Target: MoaD/ThiS family protein from Thermoplasmatales archaeon (possibly one domain of it): MQVAVRILRTNEVKTINLRNDATIIDLLDKLGFKPDTVIVTNGETPIPVDDQVKDNKELTIIQVSSGG

Starting design, an antibody Fv numbered sequentially along each chain (HC heavy, LC light): VH: QVQLVQSGSEVKKPGASVTVSCKASGYTSIFTLIHWVRQAPGQGLEWIGWINTLNGEPNYGQKFEDRVSMTRETSISTAYMELRSLRSDDTAVYYCLTERLKYFLVLDYWGQGTLVTVSS VL: DIQMTQSPSTLSASVGDRVTITCRASQTVGYLLAWYQQKPGKAPNILIYKASTLYNGVPARFSGGGSGTEFTLTISGLQPDDFATYYCQQLGKLPFTFGQGTKVEIK

Structure prediction before any mutation:
Amino acid sequence: MQVAVRILRTNEVKTINLRNDATIIDLLDKLGFKPDTVIVTNGETPIPVDDQVKDNKELTIIQVSSGG
Amino acid sequence: QVQLVQSGSEVKKPGASVTVSCKASGYTSIFTLIHWVRQAPGQGLEWIGWINTLNGEPNYGQKFEDRVSMTRETSISTAYMELRSLRSDDTAVYYCLTERLKYFLVLDYWGQGTLVTVSS
Amino acid sequence: DIQMTQSPSTLSASVGDRVTITCRASQTVGYLLAWYQQKPGKAPNILIYKASTLYNGVPARFSGGGSGTEFTLTISGLQPDDFATYYCQQLGKLPFTFGQGTKVEIK
Repeated sequence: MQVAVRILRTNEVKTINLRNDATIIDLLDKLGFKPDTVIVTNGETPIPVDDQVKDNKELTIIQVSSGG
Repeated sequence: QVQLVQSGSEVKKPGASVTVSCKASGYTSIFTLIHWVRQAPGQGLEWIGWINTLNGEPNYGQKFEDRVSMTRETSISTAYMELRSLRSDDTAVYYCLTERLKYFLVLDYWGQGTLVTVSS
Repeated sequence: DIQMTQSPSTLSASVGDRVTITCRASQTVGYLLAWYQQKPGKAPNILIYKASTLYNGVPARFSGGGSGTEFTLTISGLQPDDFATYYCQQLGKLPFTFGQGTKVEIK
């Protein structure tokens, strides 16, 4: 499946090819993000990192961890 | 639904600074970006930058990077844009506008605009 | 920066006419293009996003088309409320640039 992923900080929009059963963790691994440093949203709905990507065709990655 | 109310018009001299405020009311979320755009009299629209209201991180257009600061005060739902070292070609109506992440890359609600006039 | 070029710059039309405004990008922006309407002394209003998706509450006589570098806004059956200036904006690459505008005037 294909998914459009916007990296909010830079506004880079990438098209990513994934297995049909891929999870958000699998997506983040492919993009080089650590799961605990980002929020992944479909619109304004955060997607848990353990969930499958499946029907979420347009996702935004919001980097939220700066270590405070 | 969402309303953006901006501060009043300003008259400034070259070399001064101006700060425009943008107060949001109605339904907003932490996944809202506030963009700033300007329009010189009789001219088109020019994107300046945004502020991420979640973490306070701005993204500035390269043209403005050295002269602009964007901030927000979440307790009063207000974003601010400061433009420094003003020159006559900064005379424009300045708009704030929302990008609600509910939509993928969509800028939907606009403030009423703030006229900034820079004259000697 | 991606340059957005609109044509025509000014268009004269009558109520009931079908009008088409074209927007060309200097590089591909995929489907990430919006259309706005602006009336004198007022802020713009969004009409179309993602090239062809009508924003909620916008009349069905507005439609958008195209992808990549060539886009259109069509008004089918022009109404008195539609005499305004129209802008396209690309959202594919920073900075988010606008076309120079198309003024639709009464004939």

All structures and outcomes here are computed from models of the interface; none of them has been measured in an experiment.

## Step 1: HC L101→I/F104→S

Relative to the best design so far, here the starting design, HC L101→I/F104→S is predicted to weaken the association with the target. The starting design stays in place.

Both residues sit in CDR-H3. F104 packs against the target's A4, R6, V13 and E58, while L101 only grazes a group of target residues that includes R6, L8 and I62. In the variant, neither I101 nor S104 is placed with confidence, so no new contacts can be read. A likely reason is that serine is too small and polar to replace the broad apolar surface of F104, but the two mutations are not separated.

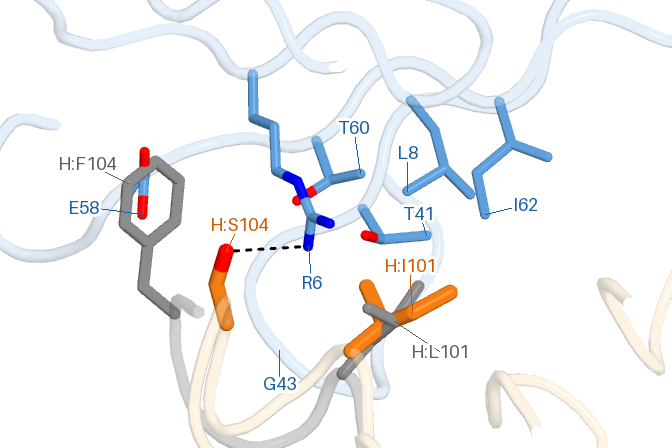
Close-up of HC L101→I/F104→S, with the old side chains in gray, the new ones in orange and target residues R6, L8, T41, G43, E58, T60 and I62 in blue. Only one of the repeated predictions is pictured each time, with dashes for its possible hydrogen bonds; only those that persist from model to model count as bonds in the text.

## Step 2: LC Y31→T

I'd call LC Y31→T neutral for predicted binding to the target. It is not carried forward.

Y31 is in CDR-L1 and hydrogen-bonds to the target's E58. T31 makes no lasting contact with the target, so that bond is gone. Elsewhere, HC W50 now packs on the target's L8. The hydrogen bond to E58 probably contributes little by itself, or the new W50 contact makes up for it.

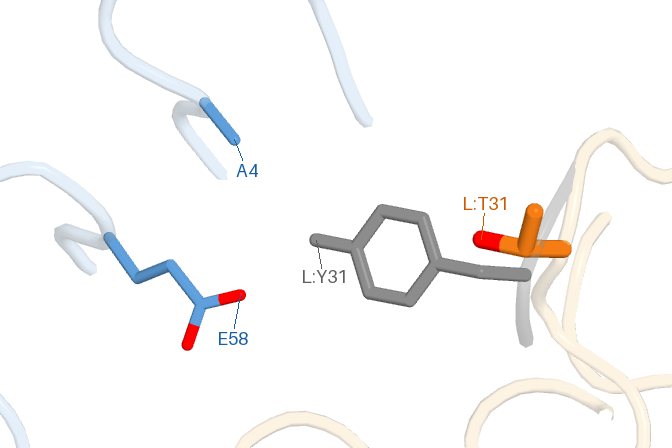
Close-up of LC Y31→T with target residues A4 and E58.

## Step 3: HC F104→I/LC L94→I

The HC F104→I/LC L94→I variant is predicted to be a much weaker binder than the best design so far, which is still the starting design and remains so.

F104 has the CDR-H3 contacts described in step 1. L94, in CDR-L3, packs on the target's N11. Neither isoleucine gets a reliable position in the model. I104 is still hydrophobic, so polarity can't be the problem there; the inference is that it is too small to cover what the phenylalanine ring covers. How much of the large loss comes from L94→I is unknown.

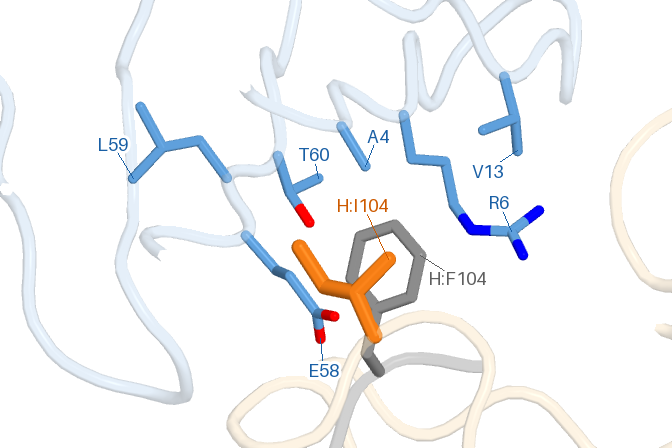
Close-up of HC F104→I with target residues A4, R6, V13, E58, L59 and T60.

## Step 4: HC L33→A

HC L33→A. Predicted outcome: a plain loss of affinity. The starting design is kept.

This mutation is tested alone, so the result belongs to it. L33 sits in CDR-H1 and packs on the target's L8, one apolar side chain against another. The model does not settle on a pose for A33. Alanine is also apolar but much smaller, and presumably leaves part of L8 uncovered.

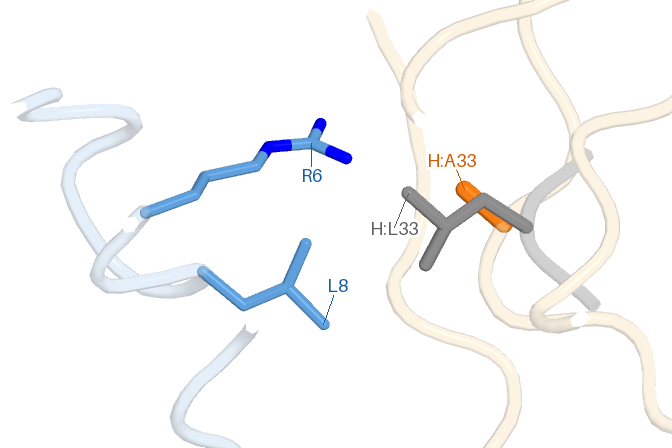
Close-up of HC L33→A, with the variant laid onto the earlier design's pose, and target residues R6 and L8.

## Step 5: HC K102→E/LC G92→S

Relative to the best design so far, HC K102→E/LC G92→S is predicted to strengthen the association with the target. Both mutations are carried forward.

K102, in CDR-H3, packs on the target's E44; E102 packs on the neighboring G43 instead. In CDR-L3, G92 has no lasting contact, and S92 lightly touches the target's N11. Around them, HC F31 gains packing on T45 and HC W50 gains packing on L8, while HC S29 loses its hydrogen bond to E44.

Charge does not explain this gain: a lysine should suit E44 better than a glutamate does. The contacts don't show which of the two mutations matters.

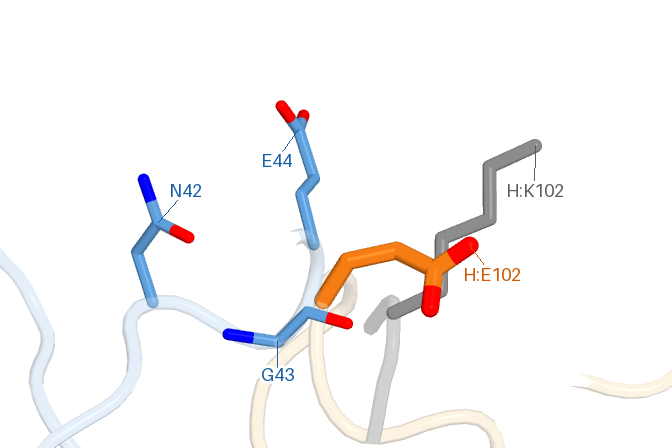
Close-up of HC K102→E with target residues N42, G43 and E44.

## Step 6: HC N55→H/L105→D

I'd call HC N55→H/L105→D a clear loser for predicted binding to the target; the drop is large. The best design so far remains the one from step 5.

N55, in CDR-H2, makes only light contact with the target's I62 and Q63. L105, in CDR-H3, packs on the target's R6. Neither replacement is confidently placed. An aspartate near R6 looks reasonable on charge alone, so the likelier trouble is the loss of leucine's apolar bulk. That remains a guess, since N55→H changes at the same time.

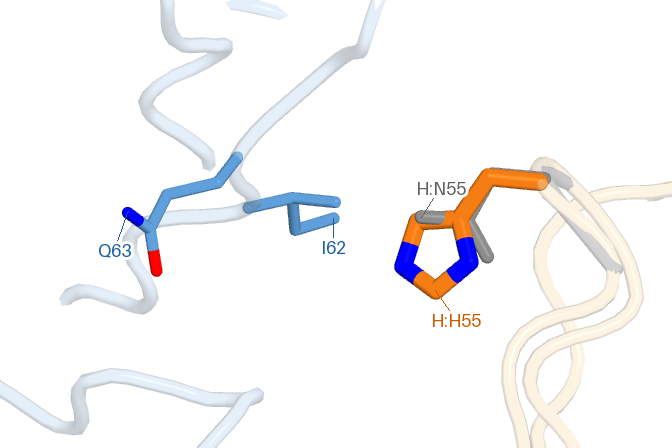
Close-up of HC N55→H, with the variant laid onto the earlier design's pose, and target residues I62 and Q63.

## Step 7: HC N59→D/LC L94→N

The HC N59→D/LC L94→N variant is predicted to be a far weaker binder than the best design so far. Neither mutation is kept.

N59 is in CDR-H2, and its side chain hydrogen-bonds to the backbone of the target's R9. L94, in CDR-L3, packs on the target's N11. Both contacts become unreadable, because neither new side chain has a trustworthy pose. The contacts don't explain the size of the loss: a negative charge near R9 would not be expected to hurt, and the two mutations can't be told apart.

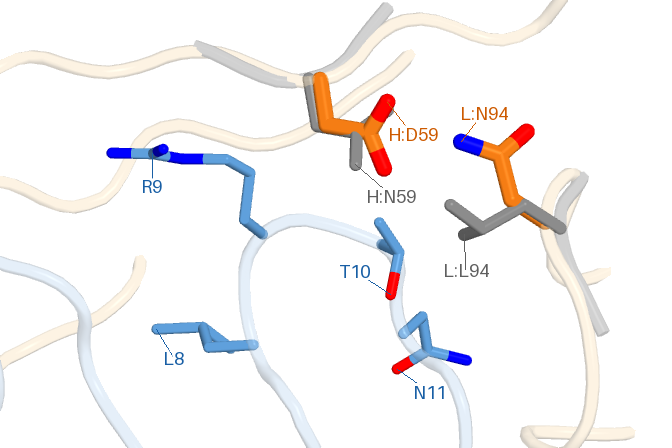
Close-up of HC N59→D/LC L94→N, with the variant laid onto the earlier design's pose, and target residues L8, R9, T10 and N11.

## Step 8: HC F31→S/LC F96→S

HC F31→S/LC F96→S. Predicted outcome: loss of affinity. The step 5 design stands.

F31, in CDR-H1, packs across a wide patch of the target: I39, T41, G43, E44, T45, P46 and I62. S31 keeps only a light touch on I62. F96, in CDR-L3, packs on the target's N11, and S96 has no lasting contact. Serine is small and polar, so it probably can't replace the surface of either ring. The share of each position stays open.

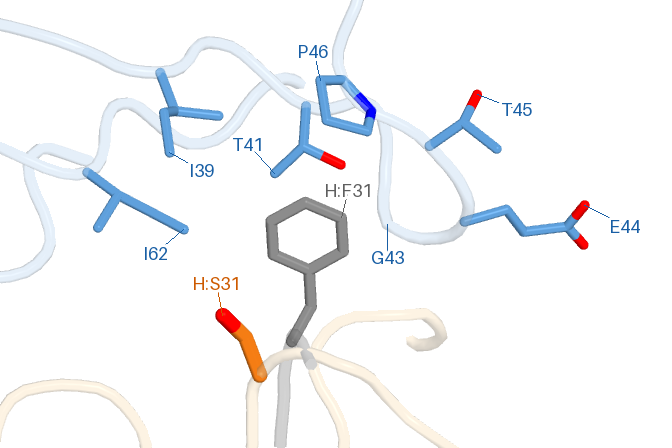
Close-up of HC F31→S with target residues I39, T41, G43, E44, T45, P46 and I62.

## Step 9: HC N52→L

Relative to the best design so far, HC N52→L is predicted to strengthen the association with the target, and by a large margin. It is carried forward.

This is a single mutation in CDR-H2. N52 just brushes the target's L8 and I62, whereas L52 packs firmly on L8. The likely reason is simple: an apolar side chain suits an apolar neighbor better than a polar one does. One feature looks unfavorable, as HC E102 now lies close to the target's E44, which has the same charge. The predicted gain comes in spite of it.

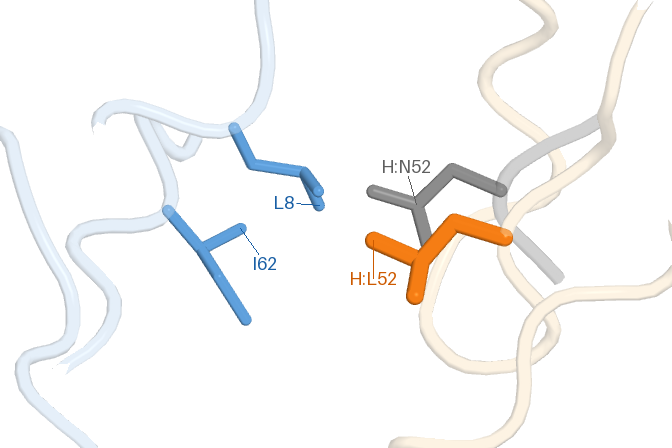
Close-up of HC N52→L with target residues L8 and I62.

## Step 10: HC F104→W/L105→F

I'd call HC F104→W/L105→F a winner for predicted binding to the target. Both mutations join the best design so far.

W104 keeps the packing on the target's A4, R6 and E58, adds V5 and L59, and hydrogen-bonds to T60. It gives up V13, which F105 takes over while also packing on R6 and N11. Nearby, HC Y27 hydrogen-bonds to the target's E44, HC E102 hydrogen-bonds to the backbone of E44, and HC L101 packs on L8. The cost is that HC F31 no longer packs on G43 and T45, and LC L32 no longer packs on V13.

Larger aromatic side chains plausibly cover more of this surface, though the pair is only seen together.

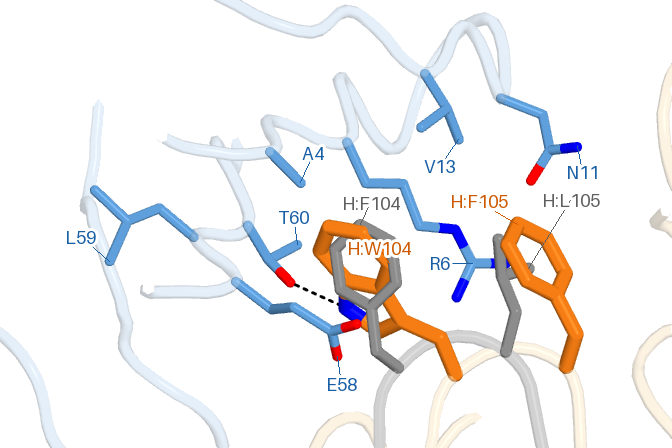
Close-up of HC F104→W/L105→F with target residues A4, R6, N11, V13, E58, L59 and T60.

## Step 11: HC E99→R/LC L94→V

The HC E99→R/LC L94→V variant is predicted to be a far weaker binder than the best design so far, which stays as it is after step 10.

E99, in CDR-H3, forms a salt bridge with the target's R6. LC L94 packs on the target's N11. The model is unsure where either new side chain goes. R99 replaces an attraction to R6 with a like charge, which is a probable cause of at least part of the loss. L94→V may contribute too.

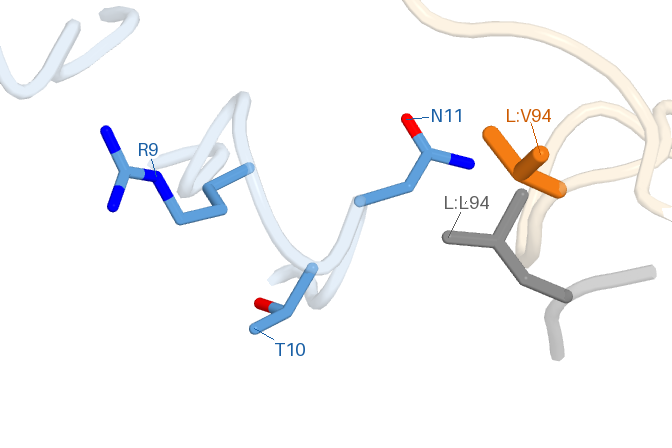
Close-up of LC L94→V with target residues R9, T10 and N11.

## Step 12: HC Y27→N/E99→T

HC Y27→N/E99→T. Predicted outcome: a large loss of affinity. Neither mutation is kept.

Y27, in CDR-H1, hydrogen-bonds to the target's E44, and E99 again holds the salt bridge with R6. N27 and T99 both lack a dependable pose. Threonine carries no charge, so it can't form a salt bridge with R6, and this probably matters. The part played by Y27→N is not isolated.

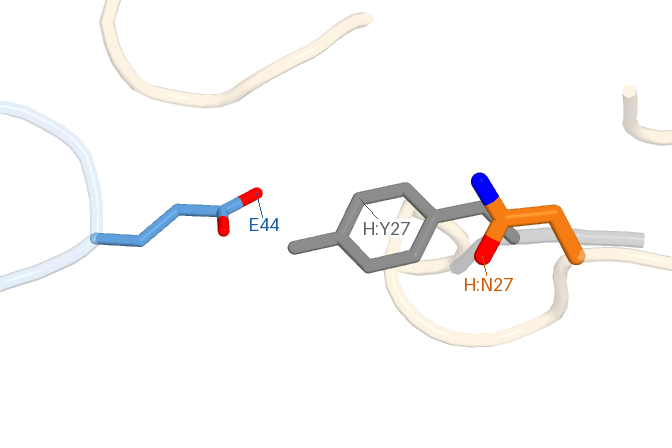
Close-up of HC Y27→N, with the variant laid onto the earlier design's pose, and target residue E44.

## Step 13: HC F31→D/L101→F

Relative to the best design so far, HC F31→D/L101→F is predicted to weaken the association with the target severely. The step 10 design is kept.

F31 packs on the target's T41, E44, P46 and I62. D31 only skims G43, E44 and T45. F101 does well on paper: it keeps L101's packing on L8 and T60 and adds I62. But the hydrogen bonds from HC Y27 and HC E102 to E44 disappear. Aspartate gives up the aromatic surface and brings a negative charge towards E44, which likely outweighs what F101 adds.

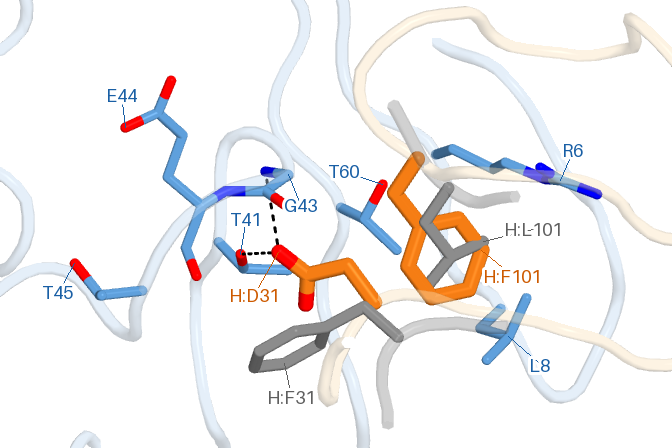
Close-up of HC F31→D/L101→F with target residues R6, L8, T41, G43, E44, T45 and T60.

## Step 14: HC L52→F/LC F96→Y

I'd call HC L52→F/LC F96→Y a loser for predicted binding to the target. L52 and F96 both stay.

F52 packs on the target's L8 and I62, just as L52 does. Y96 swaps packing on N11 for a hydrogen bond to it. The losses are around them: HC W50 no longer packs on L8, HC N59 loses its hydrogen bond to the backbone of R9, and HC F105 no longer packs on N11. The bulkier F52 may disturb its neighbors, but Y96 could equally be involved.

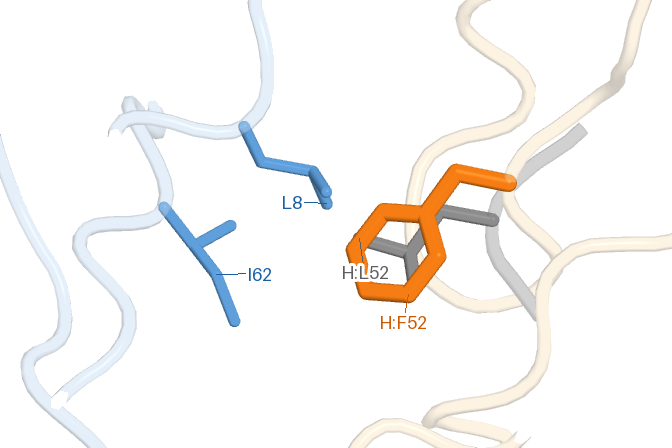
Close-up of HC L52→F with target residues L8 and I62.

## Step 15: HC F31→K

The HC F31→K variant is predicted to be a weaker binder than the best design so far, so F31 stays.

Here position 31 changes alone. K31 packs on the target's G43, E44 and T45 and hydrogen-bonds to the backbone of E44, but the packing on T41, P46 and I62 is gone. So are HC Y27's hydrogen bond to E44, HC L54's packing on I62 and HC L101's packing on L8. A positive charge suits E44, yet it apparently doesn't make up for the lost apolar contact.

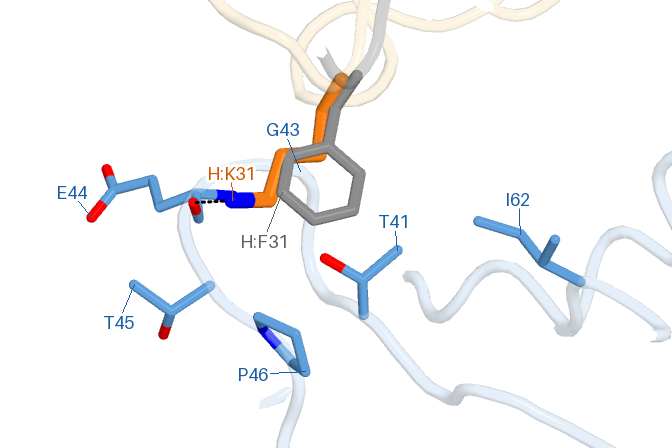
Close-up of HC F31→K with target residues T41, G43, E44, T45, P46 and I62.

## Final design

The best design overall is the one from step 10. It carries HC N52→L/K102→E/F104→W/L105→F and LC G92→S, and is predicted to bind far better than the starting design: VH: QVQLVQSGSEVKKPGASVTVSCKASGYTSIFTLIHWVRQAPGQGLEWIGWILTLNGEPNYGQKFEDRVSMTRETSISTAYMELRSLRSDDTAVYYCLTERLEYWFVLDYWGQGTLVTVSS VL: DIQMTQSPSTLSASVGDRVTITCRASQTVGYLLAWYQQKPGKAPNILIYKASTLYNGVPARFSGGGSGTEFTLTISGLQPDDFATYYCQQLSKLPFTFGQGTKVEIK

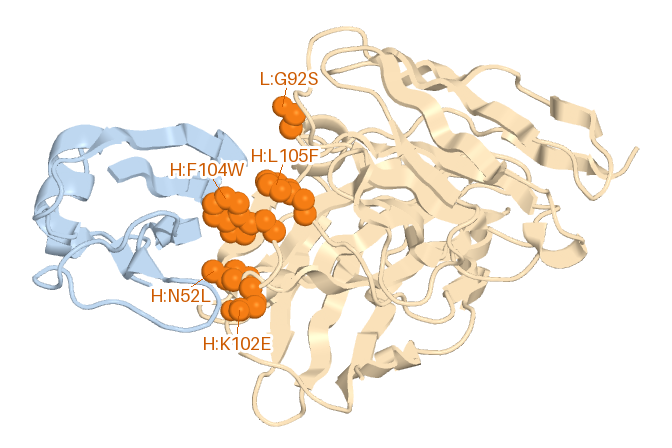
The whole final complex, with the target in pale blue, the binder in pale orange and the side chains that differ from the start as orange spheres.

## What this target wants from a binder

The predictions favor a mostly apolar heavy-chain surface with a few well-placed charges. Around the target's L8 and I62, they favor leucine at HC 33 and HC 52. Both have support from single mutations: alanine at 33 costs affinity, and leucine at 52 brings a large gain over asparagine. Phenylalanine at 52 looks worse, but was tried only together with LC F96→Y.

HC 31 wants phenylalanine, to pack on T41, E44, P46 and I62. Serine, aspartate and lysine all score as losses there, and lysine does so alone. At HC 104 and 105, large aromatics are favored against the strand residues from A4 to R6, V13 and the E58–T60 stretch. Serine or isoleucine at 104 and aspartate at 105 go with losses, always alongside another mutation.

HC E99 is best left as a glutamate facing R6, since both replacements come with large losses, though each has a partner. HC N59, LC L94 and LC F96 also look worth keeping, with the same reservation. Glutamate at HC 102 belongs to a favorable pair, but its proximity to E44 leaves the reason unclear. LC Y31 appears free to change.

What to avoid, then, is small or polar side chains where the binder packs on apolar target residues, and giving up the negative charge opposite R6.